# Sequence variants of a nanobody against a Rhodospirillales glutaredoxin domain-containing protein

The target is a glutaredoxin domain-containing protein from Rhodospirillales, and the binder is a nanobody (VHH). Residues are numbered sequentially along each chain.

Target sequence: MLVELYARKDCVFCGKVRAWFARHQIPYIEHTVSGVDDFARMQERLPGARSIPQVVIDDHLIGGLDTLLRYEGPLLERLKGPTPPLDAAPAASPSS

Starting binder sequence: QVQLVESGGGSVQAGGSLRLSCAASGKTSLVSIMGWFRQAPGKEREGVAALRKFIGFTYYADSVKGRFTVSLDNAKNTVYLQMNSLKPEDTALYYCAAFSNGDGGWYDPDLVDYWGQGTQVTVSA

Co-folded model of the target and the binder:
Amino acid sequence: MLVELYARKDCVFCGKVRAWFARHQIPYIEHTVSGVDDFARMQERLPGARSIPQVVIDDHLIGGLDTLLRYEGPLLERLKGPTPPLDAAPAASPSS
Amino acid sequence: QVQLVESGGGSVQAGGSLRLSCAASGKTSLVSIMGWFRQAPGKEREGVAALRKFIGFTYYADSVKGRFTVSLDNAKNTVYLQMNSLKPEDTALYYCAAFSNGDGGWYDPDLVDYWGQGTQVTVSA
Repeated sequence: MLVELYARKDCVFCGKVRAWFARHQIPYIEHTVSGVDDFARMQERLPGARSIPQVVIDDHLIGGLDTLLRYEGPLLERLKGPTPPLDAAPAASPSS
Repeated sequence: QVQLVESGGGSVQAGGSLRLSCAASGKTSLVSIMGWFRQAPGKEREGVAALRKFIGFTYYADSVKGRFTVSLDNAKNTVYLQMNSLKPEDTALYYCAAFSNGDGGWYDPDLVDYWGQGTQVTVSA
């Protein structure tokens, strides 16, 4: 799945989203949003977005930090399975 | 630009069923939530049911839980509202709604980015 983040480097909420992706080992592409022109370009794709961070997965708008945390369980389920690659990453099972 | 077209409204006696459809067209790929609002004469528009497209999570107003079911056909970009055990209090103009914002409440009409034209549902006692 393609995961995208619209963010600014010195934004606290953006930092929390990056930490969430790192904690769950989710790779993503970051789009820098610095200033009014970058924000307007983001809104051309995401016309309902009012703030940063914004998360998009496979062209599905997820939302910002609060939405990411609120729906963490279902989101992780979609991101980790049931995909053609197994959900069982190499570090998943101590009994194997 | 997203266009929403509702269908399936009509008149039915109390206890009956109706199924509403809402076909979405245009730039639908980044619509995050689709759902249904209703407005009875002299009342404010209220959220009825909604669905998050990516995870399939559903929301319902308390007044319709257990009677109404929202669902989505992703291939057709069409959301449905199955309305069972209809009551006269369900009489209203039903609007399809689409959100291009993933945050905020599914029930808030001020956060809706696109509205359909509405389809009338009338439930006789």

All structures and binding outcomes described here are computed predictions; none has been measured in the laboratory.

## 1. R52I

The first variant carries the replacement R52I in CDR2 of the binder. In the parent sequence, which is here the starting design, R52 lies against Y71 of the target.

In terms of binding the target, R52I presumably makes the binder far inferior to the parent sequence, which is therefore retained. The model finds no dependable placement for the variant, so no contacts can be assigned to I52. A plausible reason is that isoleucine lacks the positive charge of arginine, which may matter here beyond the contact with Y71.

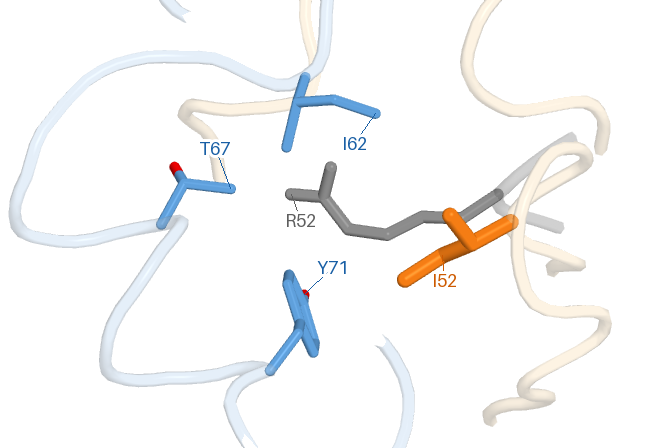
Close-up of R52I, with the old side chain in gray, the new one in orange and the target's residues I62, T67 and Y71 in blue. Only one of the repeated predictions is pictured each time, with dashes for its possible hydrogen bonds; the text counts only contacts that most of the models share.

## 2. S32V, R52W, I55D and S100I

This variant combines four replacements in the binder: S32V in CDR1, R52W and I55D in CDR2, and S100I in CDR3. In the parent sequence, S32 makes slight contact with L61 of the target, R52 rests on Y71, I55 sits against Y71, P74 and L75, and S100 lightly meets P47, G48 and L61.

The outcome of the four replacements for engagement of the target is a large predicted loss, and the parent sequence is unchanged. The predicted complex is too uncertain for any new contact to be read. I55D places a negative charge where a nonpolar side chain met largely nonpolar residues, which probably hurts, but the effects of the four cannot be separated.

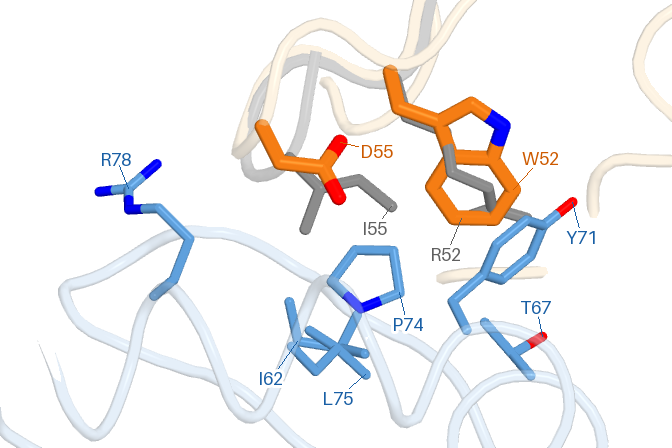
Close-up of R52W and I55D, the variant laid onto the earlier design's pose, with target residues I62, T67, Y71, P74, L75 and R78.

## 3. G102V

The replacement is G102V, in CDR3 of the binder. The backbone of G102 hydrogen-bonds to T67 of the target in the parent sequence.

Carrying G102V, the binder is predicted to bind worse than the parent sequence, which stays in place. V102 now leans on L61, and the binder shifts on the target. The neighbouring D103 loses its contact with G63 and its hydrogen bonds to T67 and to the backbone of G64. The likely reason is size: the bulk of valine may not be accommodated where glycine has no side chain.

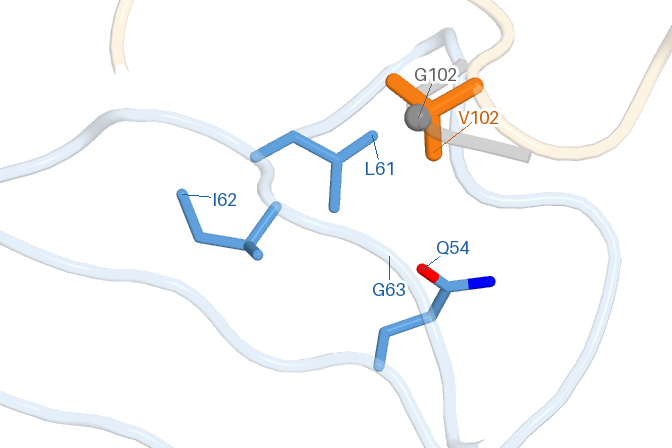
Close-up of G102V with target residues Q54, L61, I62 and G63.

## 4. N101D

The replacement is N101D, again in CDR3. In the parent sequence, the side chain of N101 hydrogen-bonds to the backbone of the target's G48 and rests against the same residue.

In terms of binding the target, N101D presumably makes the binder inferior to the parent sequence, so N101 is kept. D101 forms a salt bridge with R50 of the target in place of the contacts with G48. It can be inferred that this new charge pairing does not repay what the neutral asparagine provided.

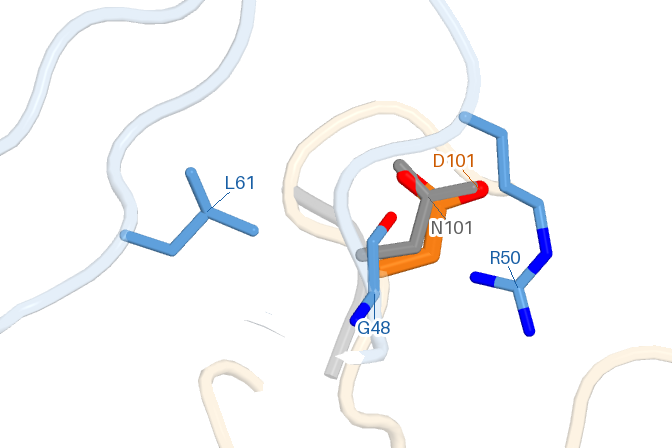
Close-up of N101D with target residues G48, R50 and L61.

## 5. R52H

Position 52 is replaced by histidine, R52H. The arginine of the parent sequence lies against Y71 of the target, as before.

The outcome of R52H for engagement of the target is a large predicted loss, and R52 remains. No reliable arrangement of the variant emerges, and the contacts of H52 are therefore unknown. Histidine is shorter than arginine and mostly uncharged at neutral pH, so a weaker positive charge is again a possible cause.

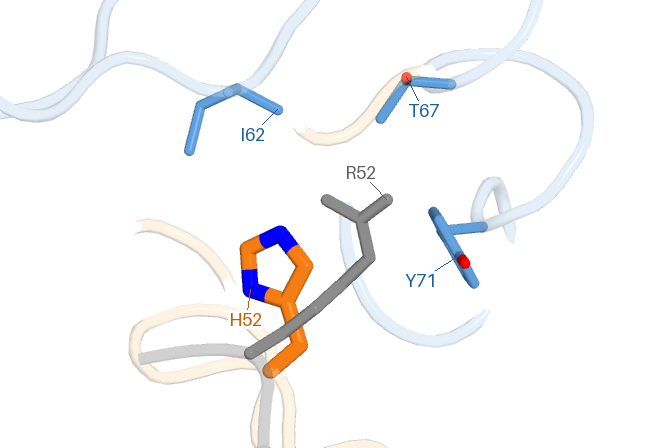
Close-up of R52H with target residues I62, T67 and Y71.

## 6. I33P, S100N, N101D and G102D

Four replacements are made together: I33P in CDR1, and S100N, N101D and G102D in CDR3. In the parent sequence, I33 has no steady contact with the target, and S100 lightly meets P47, G48 and L61. The side chain of N101 hydrogen-bonds to the backbone of G48, which it also touches, and the backbone of G102 hydrogen-bonds to T67.

Carrying these four replacements, the binder is predicted to bind far worse than the parent sequence, and none is carried forward. The model gives no trustworthy pose from which to read new contacts. N101D alone is already predicted to be harmful, though less so; the two added acids and the rigid proline may contribute, but their shares are unresolved.

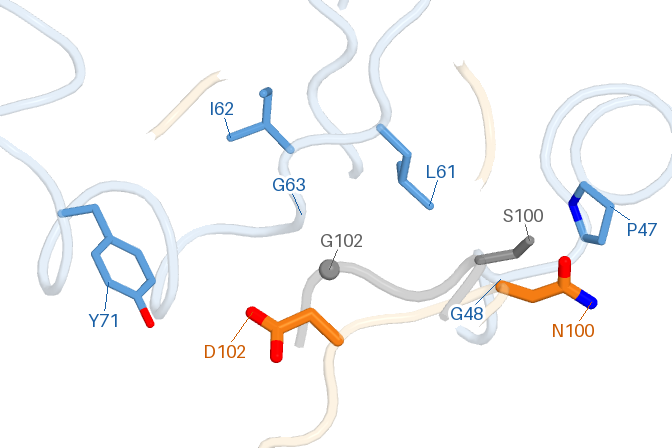
Close-up of S100N and G102D with target residues P47, G48, L61, I62, G63 and Y71.

## 7. S32A

The replacement is S32A, in CDR1. S32 makes only slight contact with L61 of the target in the parent sequence.

In terms of binding the target, S32A presumably makes the binder superior to the parent sequence. The replacement is carried forward, and the design with A32 becomes the new parent sequence. A32 now sits firmly against L61. The probable reason is polarity: a small nonpolar side chain suits a leucine better than the hydroxyl of serine does.

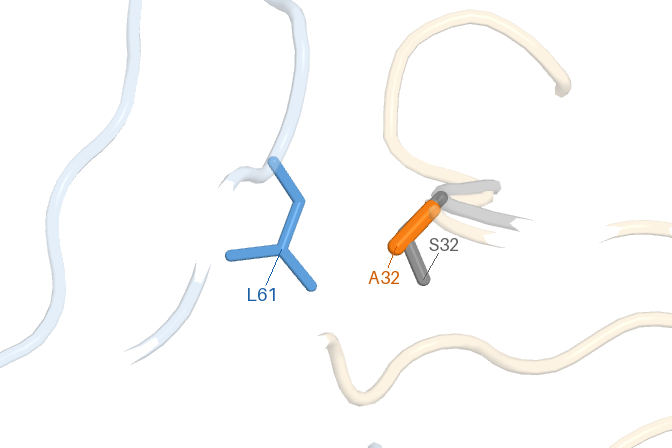
Close-up of S32A with target residue L61.

## 8. N101D

N101D is examined again, now in the parent sequence that carries A32. N101 still hydrogen-bonds through its side chain to the backbone of the target's G48 and rests on that residue.

The outcome of N101D for engagement of the target is a large predicted loss, greater than in the earlier background, and N101 is retained. D101 again forms a salt bridge with R50, while the backbone hydrogen bond between S100 and G48 disappears as well. The inference is the same as before: pairing with R50 does not compensate for the lost hold on G48.

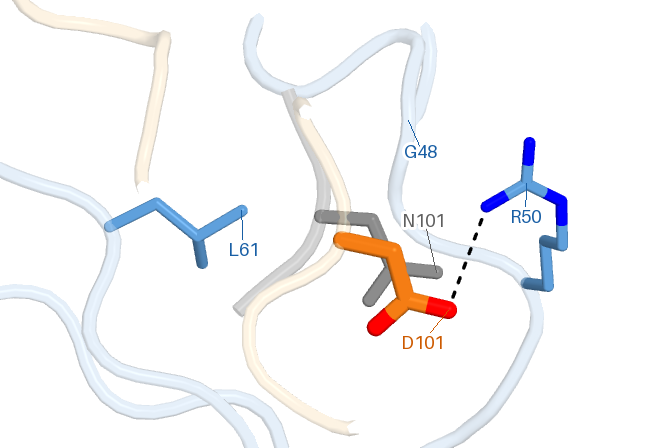
Close-up of N101D, in the background with A32, with target residues G48, R50 and L61.

## 9. F57Y

The replacement is F57Y, in CDR2. F57 lies against Y71 of the target in the parent sequence.

Carrying F57Y, the binder is predicted to bind about as well as the parent sequence, which is left as it was. Y57 keeps the contact with Y71. Both side chains are aromatic and differ only by a hydroxyl group, which presumably explains why little changes.

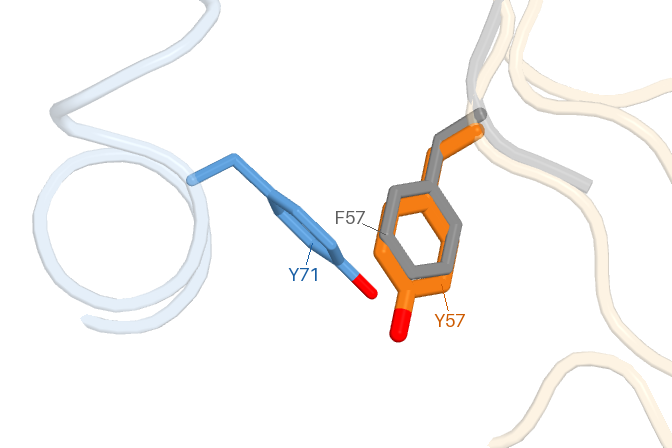
Close-up of F57Y with target residue Y71.

## 10. F54Q

The replacement is F54Q, in CDR2. In the parent sequence, F54 is surrounded by M1, I57, H60, I62, L75 and R78 of the target, and its backbone hydrogen-bonds to R78.

In terms of binding the target, F54Q presumably makes the binder far inferior to the parent sequence, and F54 is kept. The placement of the variant is too uncertain to show what Q54 touches. Glutamine is polar and not aromatic, and is thus probably a poor substitute for phenylalanine among these mostly nonpolar residues.

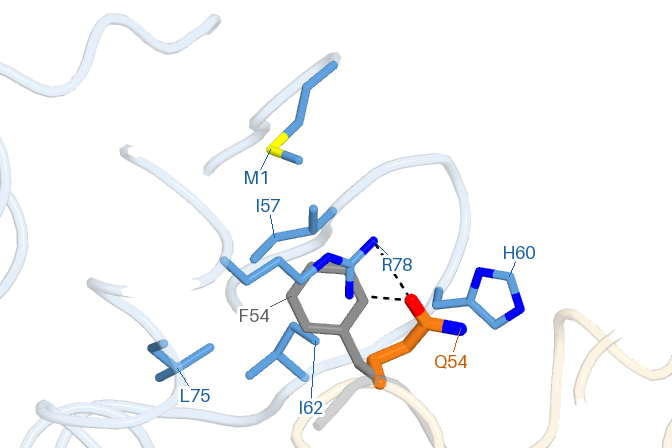
Close-up of F54Q with target residues M1, I57, H60, I62, L75 and R78.

## 11. F54H, I55T, N101H and G102T

This variant joins F54H and I55T in CDR2 with N101H and G102T in CDR3. In the parent sequence, F54 occupies the surroundings just described, and I55 sits against Y71, P74 and L75 of the target. N101 holds G48 through its side chain, and the backbone of G102 hydrogen-bonds to T67.

The outcome of the four replacements for engagement of the target is a large predicted loss, and the parent sequence stands. No contacts can be read with confidence from the model. F54H and I55T both make a nonpolar part of the binder more polar, a likely handicap, although no single replacement can be held responsible.

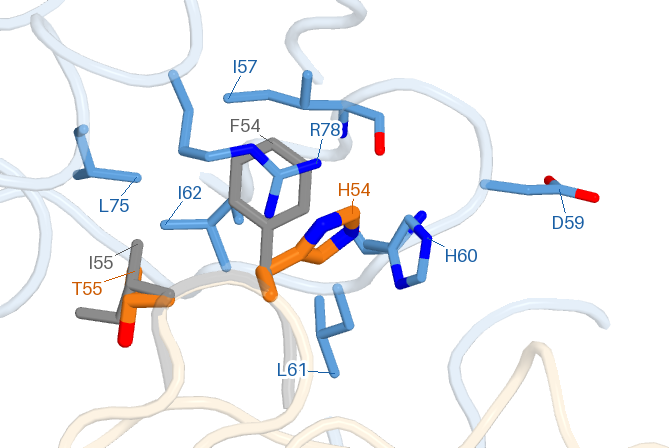
Close-up of F54H and I55T, the variant laid onto the earlier design's pose, with target residues I57, D59, H60, L61, I62, L75 and R78.

## 12. A32L

The replacement is A32L, in CDR1. The alanine of the parent sequence sits against L61 of the target.

Carrying A32L, the binder is predicted to bind far worse than the parent sequence, and A32 remains. L32 merely grazes L61. Elsewhere, L30 of the binder loses its contacts with R45 and D59, and the backbone hydrogen bond between S100 and G48 is gone. Since leucine is also nonpolar, its greater size is the more likely problem.

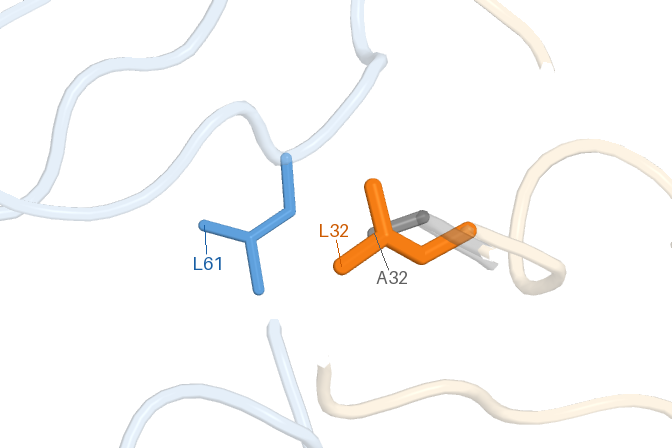
Close-up of A32L with target residue L61.

## 13. L30W, Y59K, S100L and Y114H

The four replacements are L30W in CDR1, Y59K in CDR2, and S100L and Y114H in CDR3. In the parent sequence, L30 touches R45 and D59 of the target, and Y59 both hydrogen-bonds to Y71 and lies against it. S100 shares a backbone hydrogen bond with G48, and Y114 has slight contact with P47.

In terms of binding the target, this combination presumably makes the binder inferior to the parent sequence, and none of it is carried forward. W30 reaches R45, L46 and D59, and L100 rests on P47, but neither K59 nor H114 has a steady contact with the target. The loss of both interactions with Y71 may outweigh the added nonpolar contacts, though the combination does not isolate this.

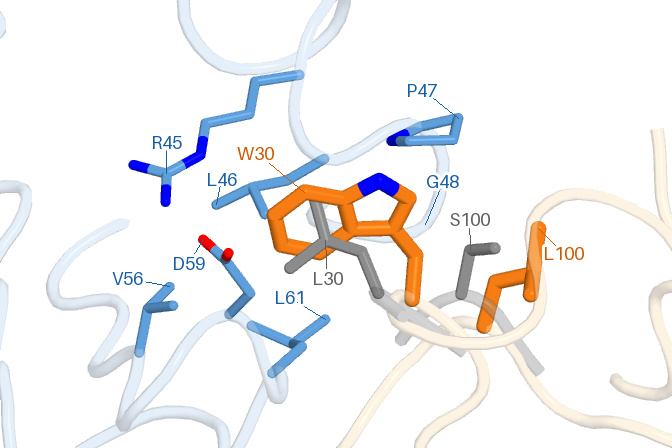
Close-up of L30W and S100L with target residues R45, L46, P47, G48, V56, D59 and L61.

## 14. D113E

The replacement is D113E, in CDR3. In the parent sequence, D113 has slight contact with G48 and R50 of the target.

The outcome of D113E for engagement of the target is a large predicted loss, and D113 is retained. E113 lightly touches P47 and G48, but no longer R50. L30 also loses D59, A32 loses L61, and the backbone hydrogen bond between S100 and G48 is absent. Charge is conserved, so the longer side chain is the probable cause, but the contacts do not show how it disturbs the others.

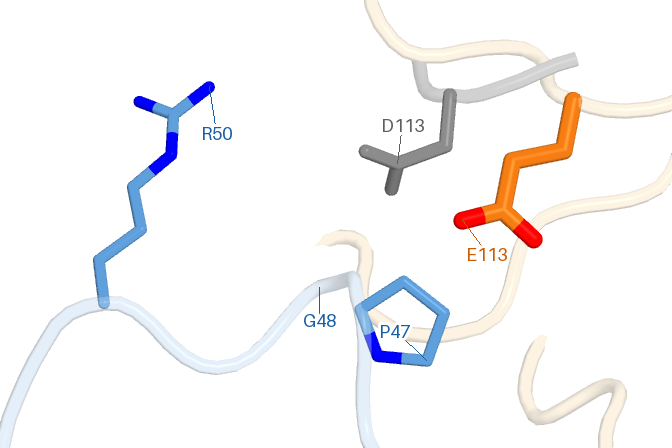
Close-up of D113E with target residues P47, G48 and R50.

## 15. L30G, F57Y, S100G and L111D

The variant combines L30G in CDR1, F57Y in CDR2, and S100G and L111D in CDR3. In the parent sequence, L30 touches R45 and D59 of the target, F57 lies against Y71, and S100 shares a backbone hydrogen bond with G48. L111 has no steady contact with the target.

Carrying these four replacements, the binder is predicted to bind better than the parent sequence. All four are carried forward, and the resulting design is the new parent sequence. G30 lightly meets R45, L46 and L61, Y57 remains on Y71, G100 lightly meets G48, A49 and L61, and D111 still has no steady contact. S29 gains a backbone hydrogen bond with L61, whereas the side chain of R52 loses one to the backbone of I62. The contacts do not clearly account for the gain. F57Y alone changed little in the earlier background, but the other three are not isolated.

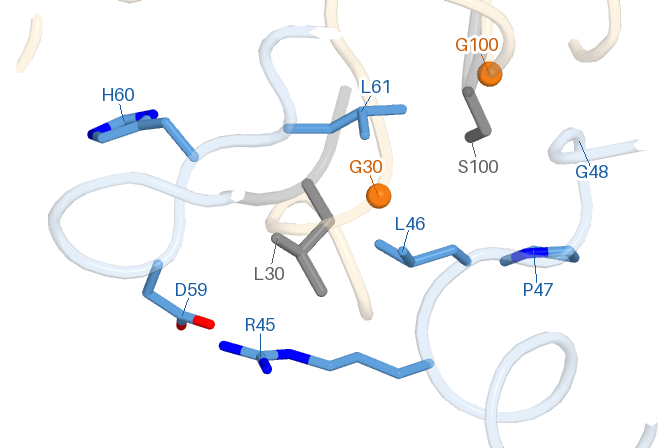
Close-up of L30G and S100G with target residues R45, L46, P47, G48, D59, H60 and L61.

## 16. R52Y

In the new parent sequence, R52 is replaced by tyrosine, R52Y. The arginine still lies against Y71 of the target.

In terms of binding the target, R52Y presumably makes the binder far inferior to the parent sequence, and R52 is kept. Y52 nevertheless touches both T67 and Y71, and the side chain of D103 gains a hydrogen bond to the backbone of T67. The listed contacts thus fail to explain the loss; the missing positive charge remains a possible reason.

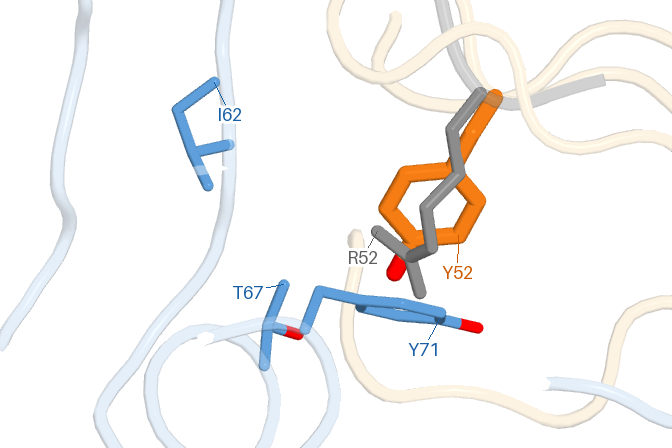
Close-up of R52Y with target residues I62, T67 and Y71.

## 17. R52F

The same arginine is now replaced by phenylalanine, R52F. Its contact in the parent sequence is again with Y71 of the target.

The outcome of R52F for engagement of the target is a large predicted loss, so the parent sequence is unchanged. F52 rests on I62, T67 and Y71, and the backbone of D103 gains a hydrogen bond to T67. More contact does not bring better predicted binding here, and the contacts themselves do not say why. As with tyrosine, the variant lacks the charge of arginine.

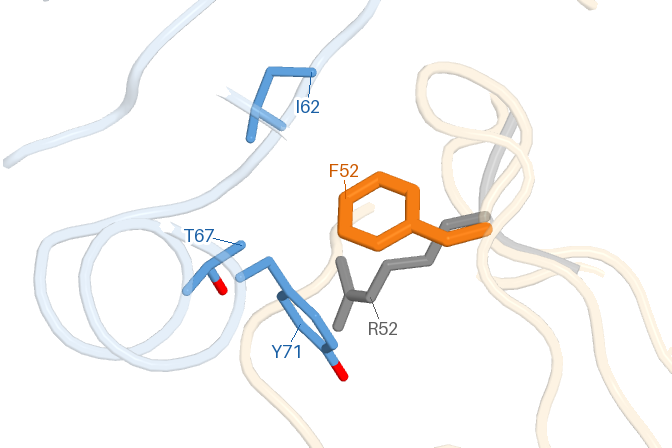
Close-up of R52F with target residues I62, T67 and Y71.

## 18. G30L, R52F, G100N and G102N

Four replacements are combined: G30L in CDR1, R52F in CDR2, and G100N and G102N in CDR3. In the parent sequence, G30 lightly meets R45, L46 and L61 of the target, and R52 lies against Y71. G100 lightly meets G48, A49 and L61, while the backbone of G102 hydrogen-bonds to T67.

Carrying these four replacements, the binder is predicted to bind worse than the parent sequence, and none is adopted. L30 rests on P47, F52 on T67 and Y71, and N100 has slight contact with P47, G48 and L61. N102 only brushes I62, T67 and Y71. N101 regains its side-chain hydrogen bond to the backbone of G48, but S29 loses D59 and its backbone hydrogen bond with L61, and A32 loses L61. Side chains added at three glycines may crowd the interface, although R52F alone is already predicted to be harmful.

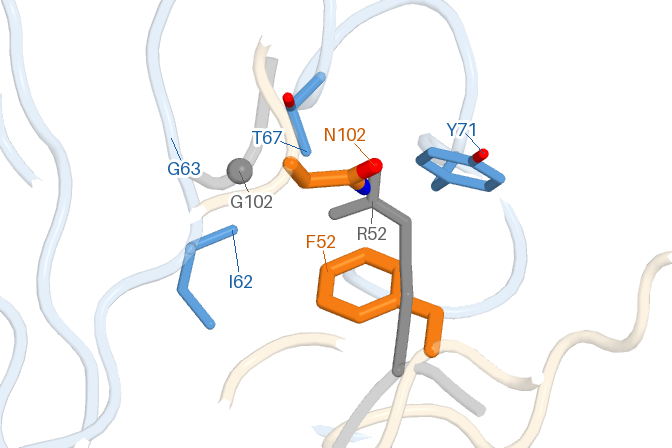
Close-up of G102N and R52F with target residues I62, G63, T67 and Y71.

## The final design

The best design overall is the parent sequence reached with L30G, F57Y, S100G and L111D on top of S32A. It is predicted to bind far better than the starting design.

Final binder sequence: QVQLVESGGGSVQAGGSLRLSCAASGKTSGVAIMGWFRQAPGKEREGVAALRKFIGYTYYADSVKGRFTVSLDNAKNTVYLQMNSLKPEDTALYYCAAFGNGDGGWYDPDDVDYWGQGTQVTVSA

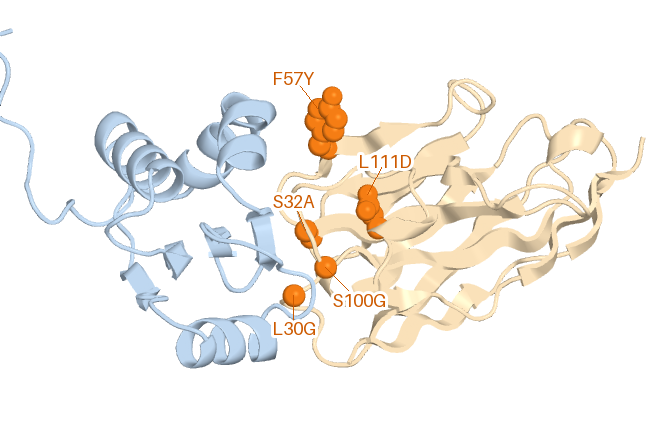
The whole final complex, with the target in pale blue, the binder in pale orange, and the side chains that differ from the start as orange spheres.

## What this target wants from a binder

The predictions favor a nonpolar core in CDR2. F54 sits among M1, I57, H60, I62, L75 and R78 of the target, and the polar F54Q is predicted to be very damaging. I55, against Y71, P74 and L75, also appears to call for a nonpolar side chain, but its polar replacements were only tried in combinations. Position 57 accepts either phenylalanine or tyrosine against Y71. Y59 both touches and hydrogen-bonds to Y71, and is best kept, although Y59K was never tested alone.

R52 is favored over every alternative tried. Isoleucine, histidine, tyrosine and phenylalanine are each predicted to be far worse alone, and tryptophan appears only in a losing combination. Contact with Y71 is therefore not enough, and a positive charge is a reasonable, unproven explanation.

In CDR1, position 32 favors a small nonpolar side chain: alanine is predicted to improve on serine, and leucine to be far worse than alanine. In CDR3, glycine is favored at 102, where its backbone meets T67; valine loses alone, and larger polar residues lose in combinations. It also leaves room for D103, which engages G63, G64 and T67. Asparagine is preferred to aspartate at 101, even though aspartate pairs with R50, and aspartate is preferred to glutamate at 113.

Glycine at 30 and 100 belongs to the best design, but its separate value is unknown, as is that of D111. The predictions advise against polar replacements at 54, bulk at 32 and 102, and the exchange of R52 for an aromatic residue merely to gain contact.